Student: The target is an archaeal antitoxin Xre/MbcA/ParS-like toxin-binding domain-containing protein, or one domain of it: MYIDDLLKQDKFKELDTFLSEEMHKYAGNDLVKQMLKIWESEASARNWFYSKIIALGNKRPYDFCKEGKIKEVSNLLGRIEHGVYS

The starting design is a 69-residue minibinder: SNTEKIYAELIFDLFDEYPDLFDEIIRIIEGNEATEETVEKLEKIVDKNVDDPLDRFVMKILVEVLVSN

Modelled complex:
Amino acid sequence: MYIDDLLKQDKFKELDTFLSEEMHKYAGNDLVKQMLKIWESEASARNWFYSKIIALGNKRPYDFCKEGKIKEVSNLLGRIEHGVYS
Amino acid sequence: SNTEKIYAELIFDLFDEYPDLFDEIIRIIEGNEATEETVEKLEKIVDKNVDDPLDRFVMKILVEVLVSN
Repeated sequence: MYIDDLLKQDKFKELDTFLSEEMHKYAGNDLVKQMLKIWESEASARNWFYSKIIALGNKRPYDFCKEGKIKEVSNLLGRIEHGVYS
Repeated sequence: SNTEKIYAELIFDLFDEYPDLFDEIIRIIEGNEATEETVEKLEKIVDKNVDDPLDRFVMKILVEVLVSN
């Protein structure tokens, strides 16, 4: 069974909800507002939040927030938002 | 899609982190009927062996999909 075929199963839609709930739990309201300002949708914010990011040492924003390092993620988003003006 | 890439990466990371658990899951699937009882057995094994809530949730979804196929 190919991974692409597995991911098409309706059961994996439950993962969307779970990942959003975990993101809101660990990021907190202020960071979620910041992410939605930049990424403009829940799905796009979620995809970023769970992506391994070179600026975070190939860890996820999720991993940082679970460790209580929310400010470091917020600082990264600030650099992303203002990179054109730097 | 980007969502499918993220989900695929979550799945592959689980296989890398829990290879022995996946071997046990496959053996149980092959040795039992594809029933809710089999799913419940596997989910208890996942609960016992996987502490991280994200890893646990993803693995339970995999169990449910694998038993159904």

Where do they meet?

Tutor: Binder helices 1 and 4 cover a mostly helical site. The target offers hydrophobic Leu6, Leu7, Phe12, Leu15 and Phe18, with charged Lys11, Asp16, Lys52 and Lys66 nearby, plus Asn47, Tyr50 and Ser51. Every structure and binding change here is a computational prediction, not a measurement.

Student: Does V58T make this a better binder?

Tutor: Yes, it is predicted to. In helix 4, threonine rests against target Leu15 just as valine does. Elsewhere, binder Tyr7 trades a backbone hydrogen bond with target Asp16 for one with Phe12, and binder Glu4 reaches target Leu7, so the benefit may be indirect. V58T carries forward.

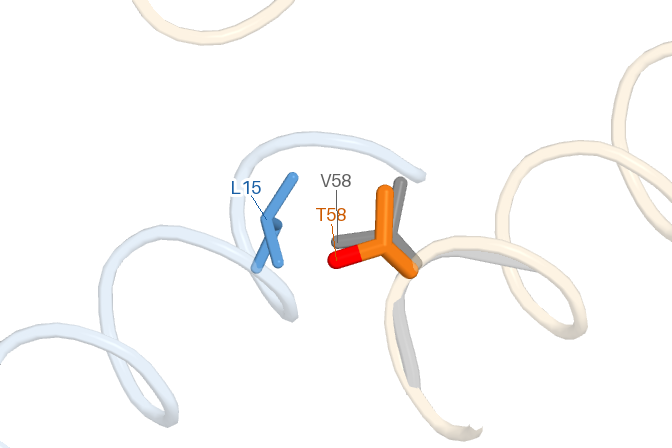
V58T beside target Leu15, with the old side chain gray, the new one orange and the target blue. In every panel, a dashed line is a polar contact in that particular model; the text follows the consensus of the predictions, so the two can differ.

Student: Say whether T3N/P53V raises binding.

Tutor: It doesn't; predicted binding is flat. Binder position 3 switches its hydrogen bond from target Asn47 to Asp16, and Val53 leans on target Phe18, which proline only grazes. Other packing is lost, perhaps offsetting this. Neither replacement stays.

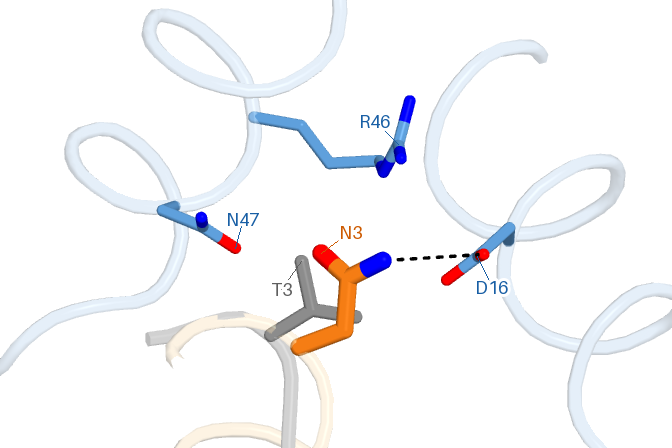
T3N with target Asp16, Arg46 and Asn47.

Student: Suppose we introduce A8K/N69Q. Gain, loss, or no real change?

Tutor: No real change is expected, so both are dropped. Binder Lys8 forms a salt bridge with target Asp4, while the binder's terminal residue exchanges target Met1 and a hydrogen bond to Gln9 for contact with Leu6.

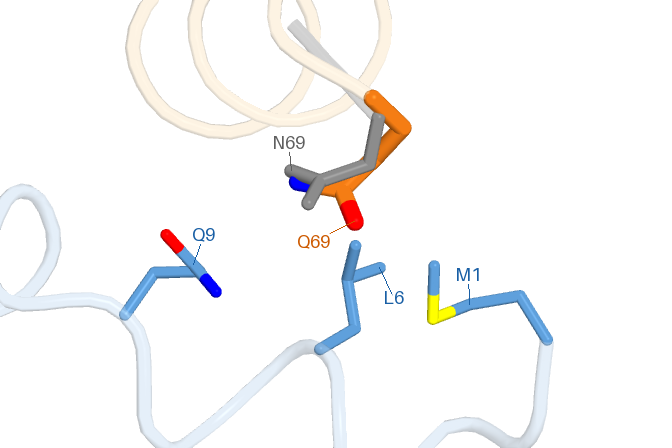
N69Q with target Met1, Leu6 and Gln9.

Student: Evaluate Y7R against the best design so far.

Tutor: It probably matches it in predicted binding, and is set aside. In helix 1, arginine pairs with target Asp16, hydrogen-bonds to Leu7's backbone and still touches Phe12. That may just repay the loss of tyrosine's packing against target Leu7 and Leu15.

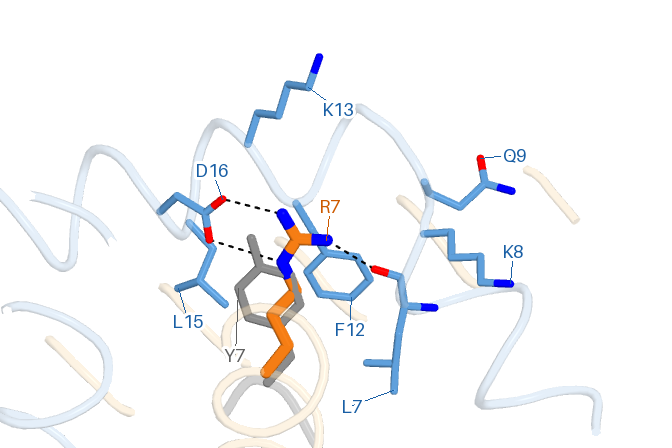
Y7R among target residues including Leu7, Phe12, Leu15 and Asp16.

Student: Does P53F push affinity up or down?

Tutor: Sharply down, the prediction says. Phenylalanine engages target Phe18, but binder Thr3 loses target Asn47 and binder Phe57 loses target Glu14. Valine is tolerated here alongside T3N, so the ring's bulk seems a likelier cause than removing proline. Pro53 stays.

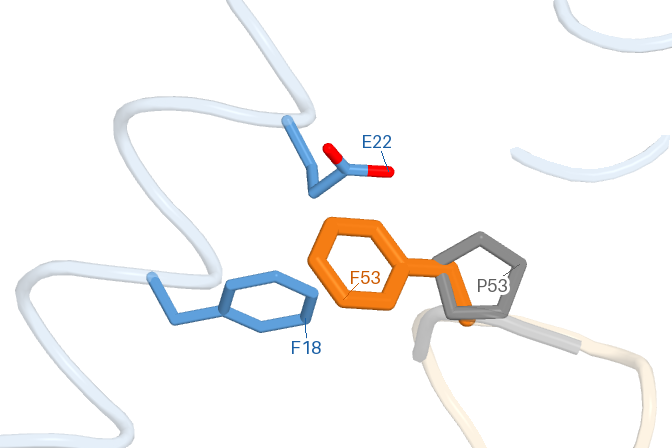
P53F with target Phe18 and Glu22.

Student: Does E64D improve the binder?

Tutor: No, its computed binding is no different. The shorter acid in helix 4 keeps the salt bridge to target Lys11 and avoids the like charge of target Glu14, suggesting that repulsion costs little. The binder keeps Glu64.

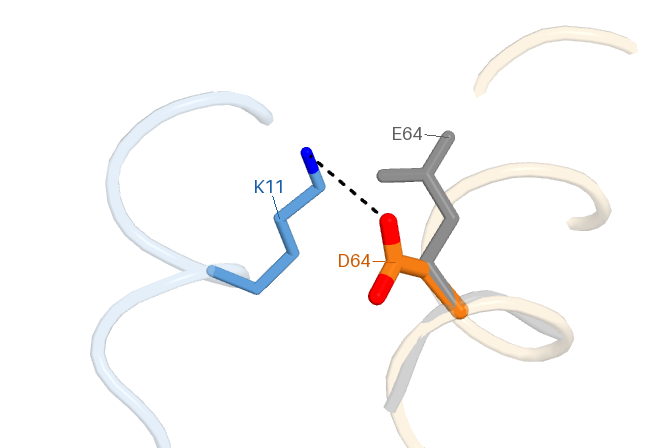
E64D beside target Lys11.

Student: Say whether N69Q alone raises binding.

Tutor: It doesn't; modelled binding is level. The longer amide keeps target Met1 and adds Leu6, but gives up the hydrogen bond to Gln9. It looks like an even trade and isn't adopted.

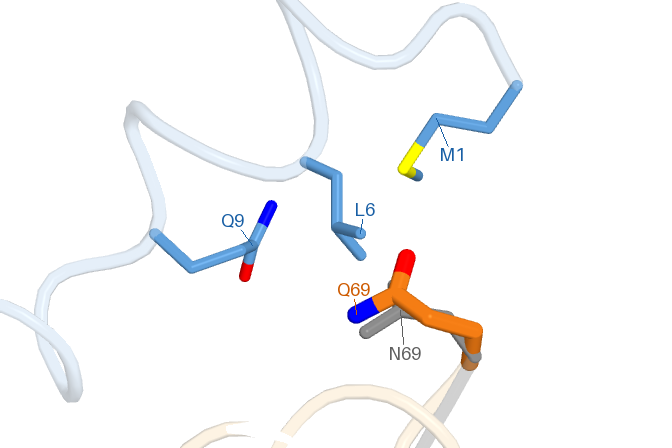
N69Q near target Met1, Leu6 and Gln9.

Student: Say we build in Y7R/D13W. Gain, loss, or neither?

Tutor: A large predicted loss, so the pair is discarded. Binder Arg7 makes the same contacts as before, while Trp13 merely lies against target Lys52, where aspartate forms a salt bridge. Since Y7R alone is neutral, D13W is implicated, perhaps through lost charge pairing or added bulk.

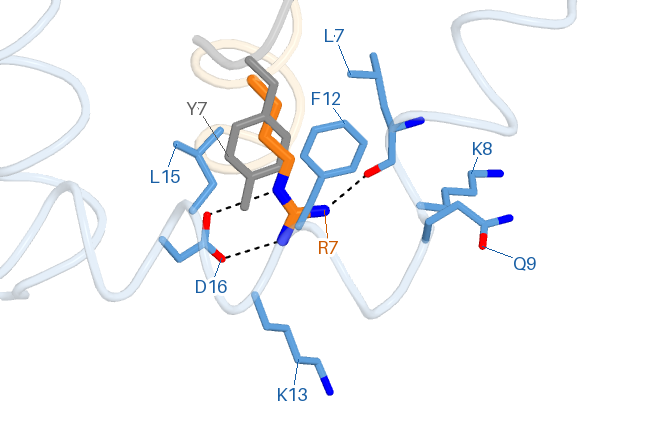
Y7R with nearby target residues, including Leu7, Phe12 and Asp16.

Student: How does Y7R/L14A compare with the best design so far?

Tutor: It probably outperforms it, according to the computation. Binder Arg7 again engages target Asp16, Phe12 and the Leu7 backbone. With Y7R neutral alone, L14A appears to make the difference, at least alongside arginine. Yet neither leucine nor alanine there steadily touches the target, so the contacts don't explain the gain. Both replacements join V58T.

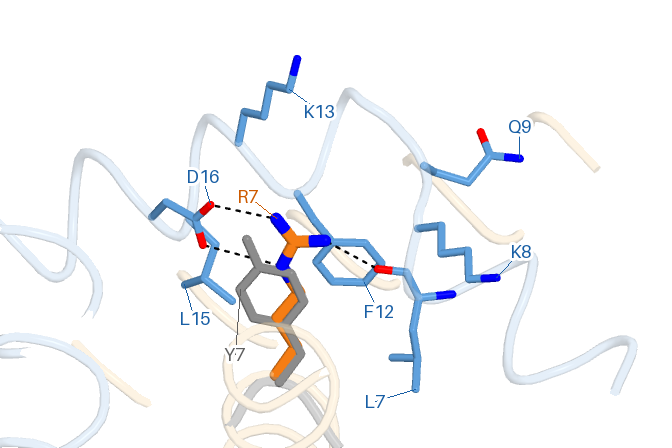
Y7R facing target Leu7, Phe12, Asp16 and their neighbours.

Student: In your opinion, does E4L/E9R move affinity up or down?

Tutor: Down, as modelled, and neither is kept. Binder Leu4 touches target Leu7 and Lys8, as glutamate does. Binder Glu9 has no steady partner at this point, whereas arginine hydrogen-bonds to target Asn47 and Ser51. Binder Ile6 loses its contact with Ser51, which may be the cost, but this step can't separate the replacements.

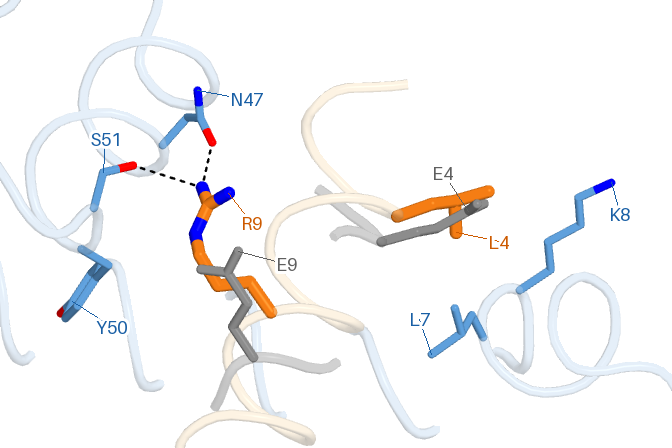
E4L/E9R with target Leu7, Lys8, Asn47, Tyr50 and Ser51.

Student: Does I61V/S68N make a better binder?

Tutor: No, it is predicted to be about the same, and neither is retained. In helix 4, the smaller Val61 still reaches target Lys11, Phe12 and Leu15. Binder position 68 makes no lasting contact either way.

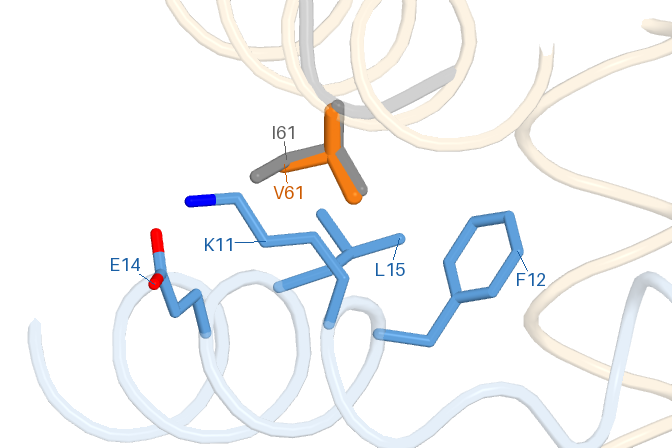
I61V with target Lys11, Phe12, Glu14 and Leu15.

Student: Tell me whether E9R/I61V raises binding.

Tutor: It doesn't; it greatly lowers predicted binding, so both go. Binder Val61 keeps its partners. Binder Arg9 hydrogen-bonds to target Asn47, Ser51 and the Tyr50 backbone, while binder Ile6 loses both Tyr50 and Ser51. Suspicion falls on arginine, since valine is tolerated in the previous step.

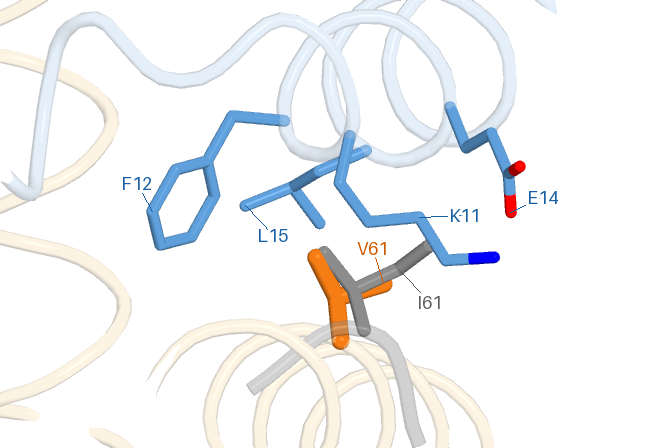
I61V beside target Lys11, Phe12, Glu14 and Leu15.

Student: Suppose A8K goes in alone. Gain, loss, or no real change?

Tutor: No real change in the prediction. Alanine only brushes target Leu7; lysine lies against it and pairs with target Asp4. Salt bridges often barely repay the cost of shedding water, which may apply here. The binder keeps Ala8.

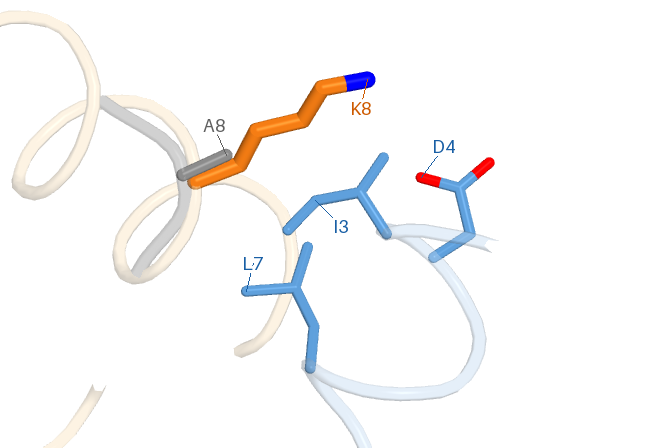
A8K with target Ile3, Asp4 and Leu7.

Student: Evaluate E9R alone against the best design so far.

Tutor: It is expected to underperform by a wide margin. Arginine again bonds to target Asn47 and the Tyr50 backbone, and binder Ile6 again loses Tyr50 and Ser51. Binder Asp13 also loses its salt bridge to target Lys52. This isolates E9R as harmful, plausibly because it displaces contacts worth more than its own. Glu9 stays.

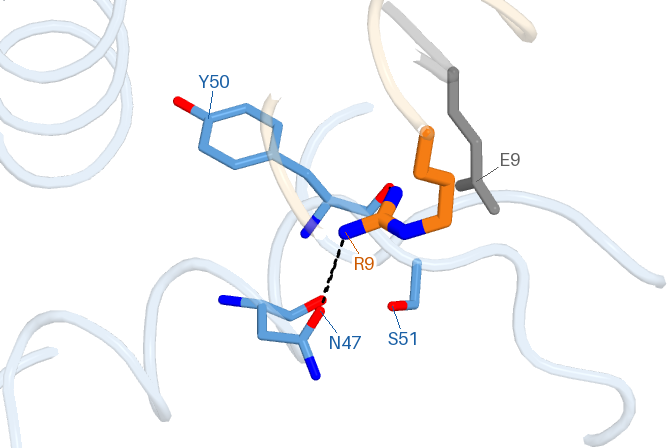
E9R with target Asn47, Tyr50 and Ser51.

Student: Which way does F57V push affinity?

Tutor: Neither direction, it seems from the modelling. In helix 4, valine keeps target Phe18 but loses Glu14 and Leu15, while binder Ile61 picks up Glu14. The ring appears dispensable, though the design retains it.

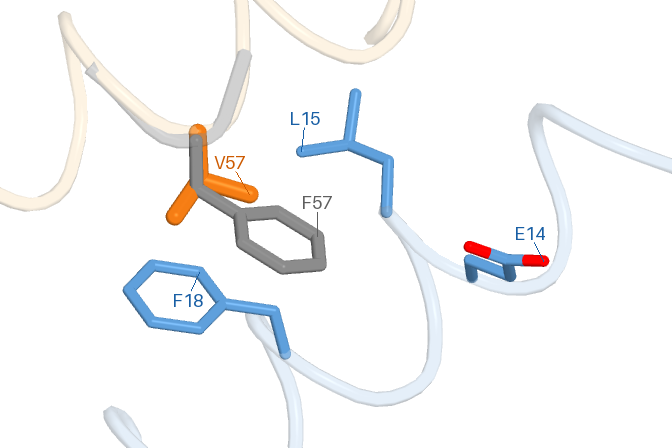
F57V with target Glu14, Leu15 and Phe18.

Student: Is the binder better with N2I?

Tutor: No, it is predicted to be worse, so Asn2 stays. Asparagine hardly reaches target Asn47, whereas isoleucine settles against Ser44 and Asn47. Binder Ile6 loses target Ser51, as it does with Arg9, hinting at a similar disturbance of helix 1.

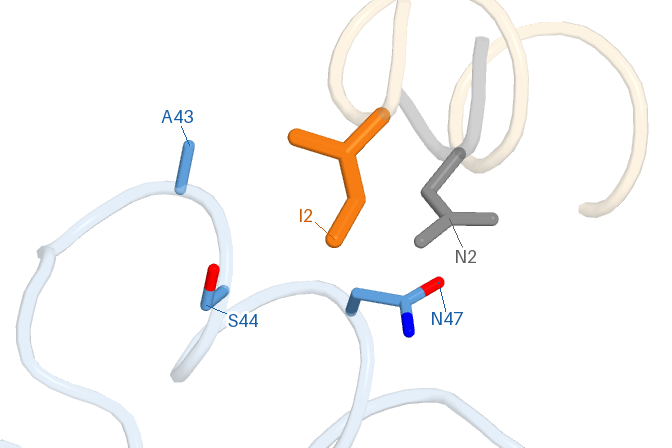
N2I with target Ala43, Ser44 and Asn47.

Student: Say whether V65T raises binding.

Tutor: It doesn't; it lowers computed binding, and valine stays. In helix 4, threonine keeps target Leu6, Gln9 and Phe12 but loses Lys11. Its hydroxyl probably suits this largely hydrophobic spot poorly, although the same exchange helps at binder position 58.

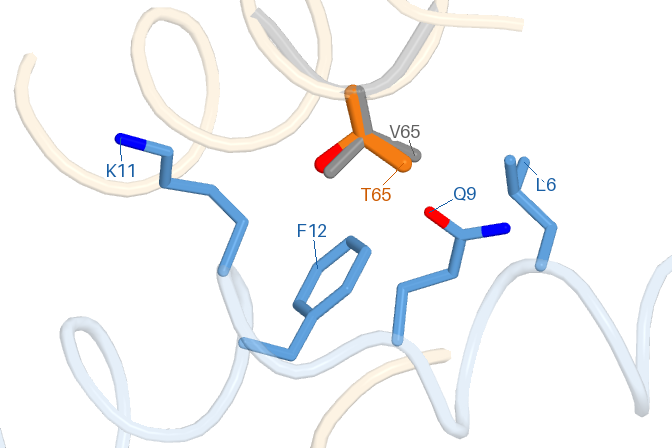
V65T with target Leu6, Gln9, Lys11 and Phe12.

Student: Which design is best overall?

Tutor: The one carrying Y7R/L14A/V58T, which has a confidently modelled interface and is predicted to bind better than the start: SNTEKIRAELIFDAFDEYPDLFDEIIRIIEGNEATEETVEKLEKIVDKNVDDPLDRFTMKILVEVLVSN

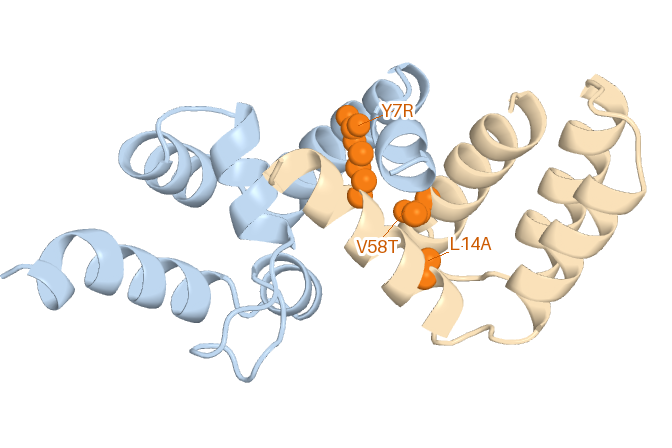
The whole final complex, with the target pale blue, the binder pale orange and the Y7R/L14A/V58T side chains as orange spheres.

Student: What does this target want from a binder?

Tutor: The predictions favor a hydrophobic face on helix 4, with binder Leu54, Phe57, Ile61, Val65 and Leu66 covering target Leu6, Phe12, Leu15 and Phe18. Valine seems sufficient at 57 or 61, and threonine is preferred to valine at 58, but 65 fares better nonpolar.

In helix 1, they favor binder Ile6 against target Asn47, Tyr50 and Ser51, binder Leu10 and Ile11 against target Leu19 and Phe12, and binder Arg7, accompanied by Ala14, paired with target Asp16. Binder acids at 13, 52 and 64 meet target Lys52, Lys66 and Lys11, respectively.

They disfavor arginine at binder position 9, isoleucine at 2, phenylalanine at 53 and probably tryptophan at 13. Each makes new contacts while existing ones disappear, so judge any added contact by what it displaces.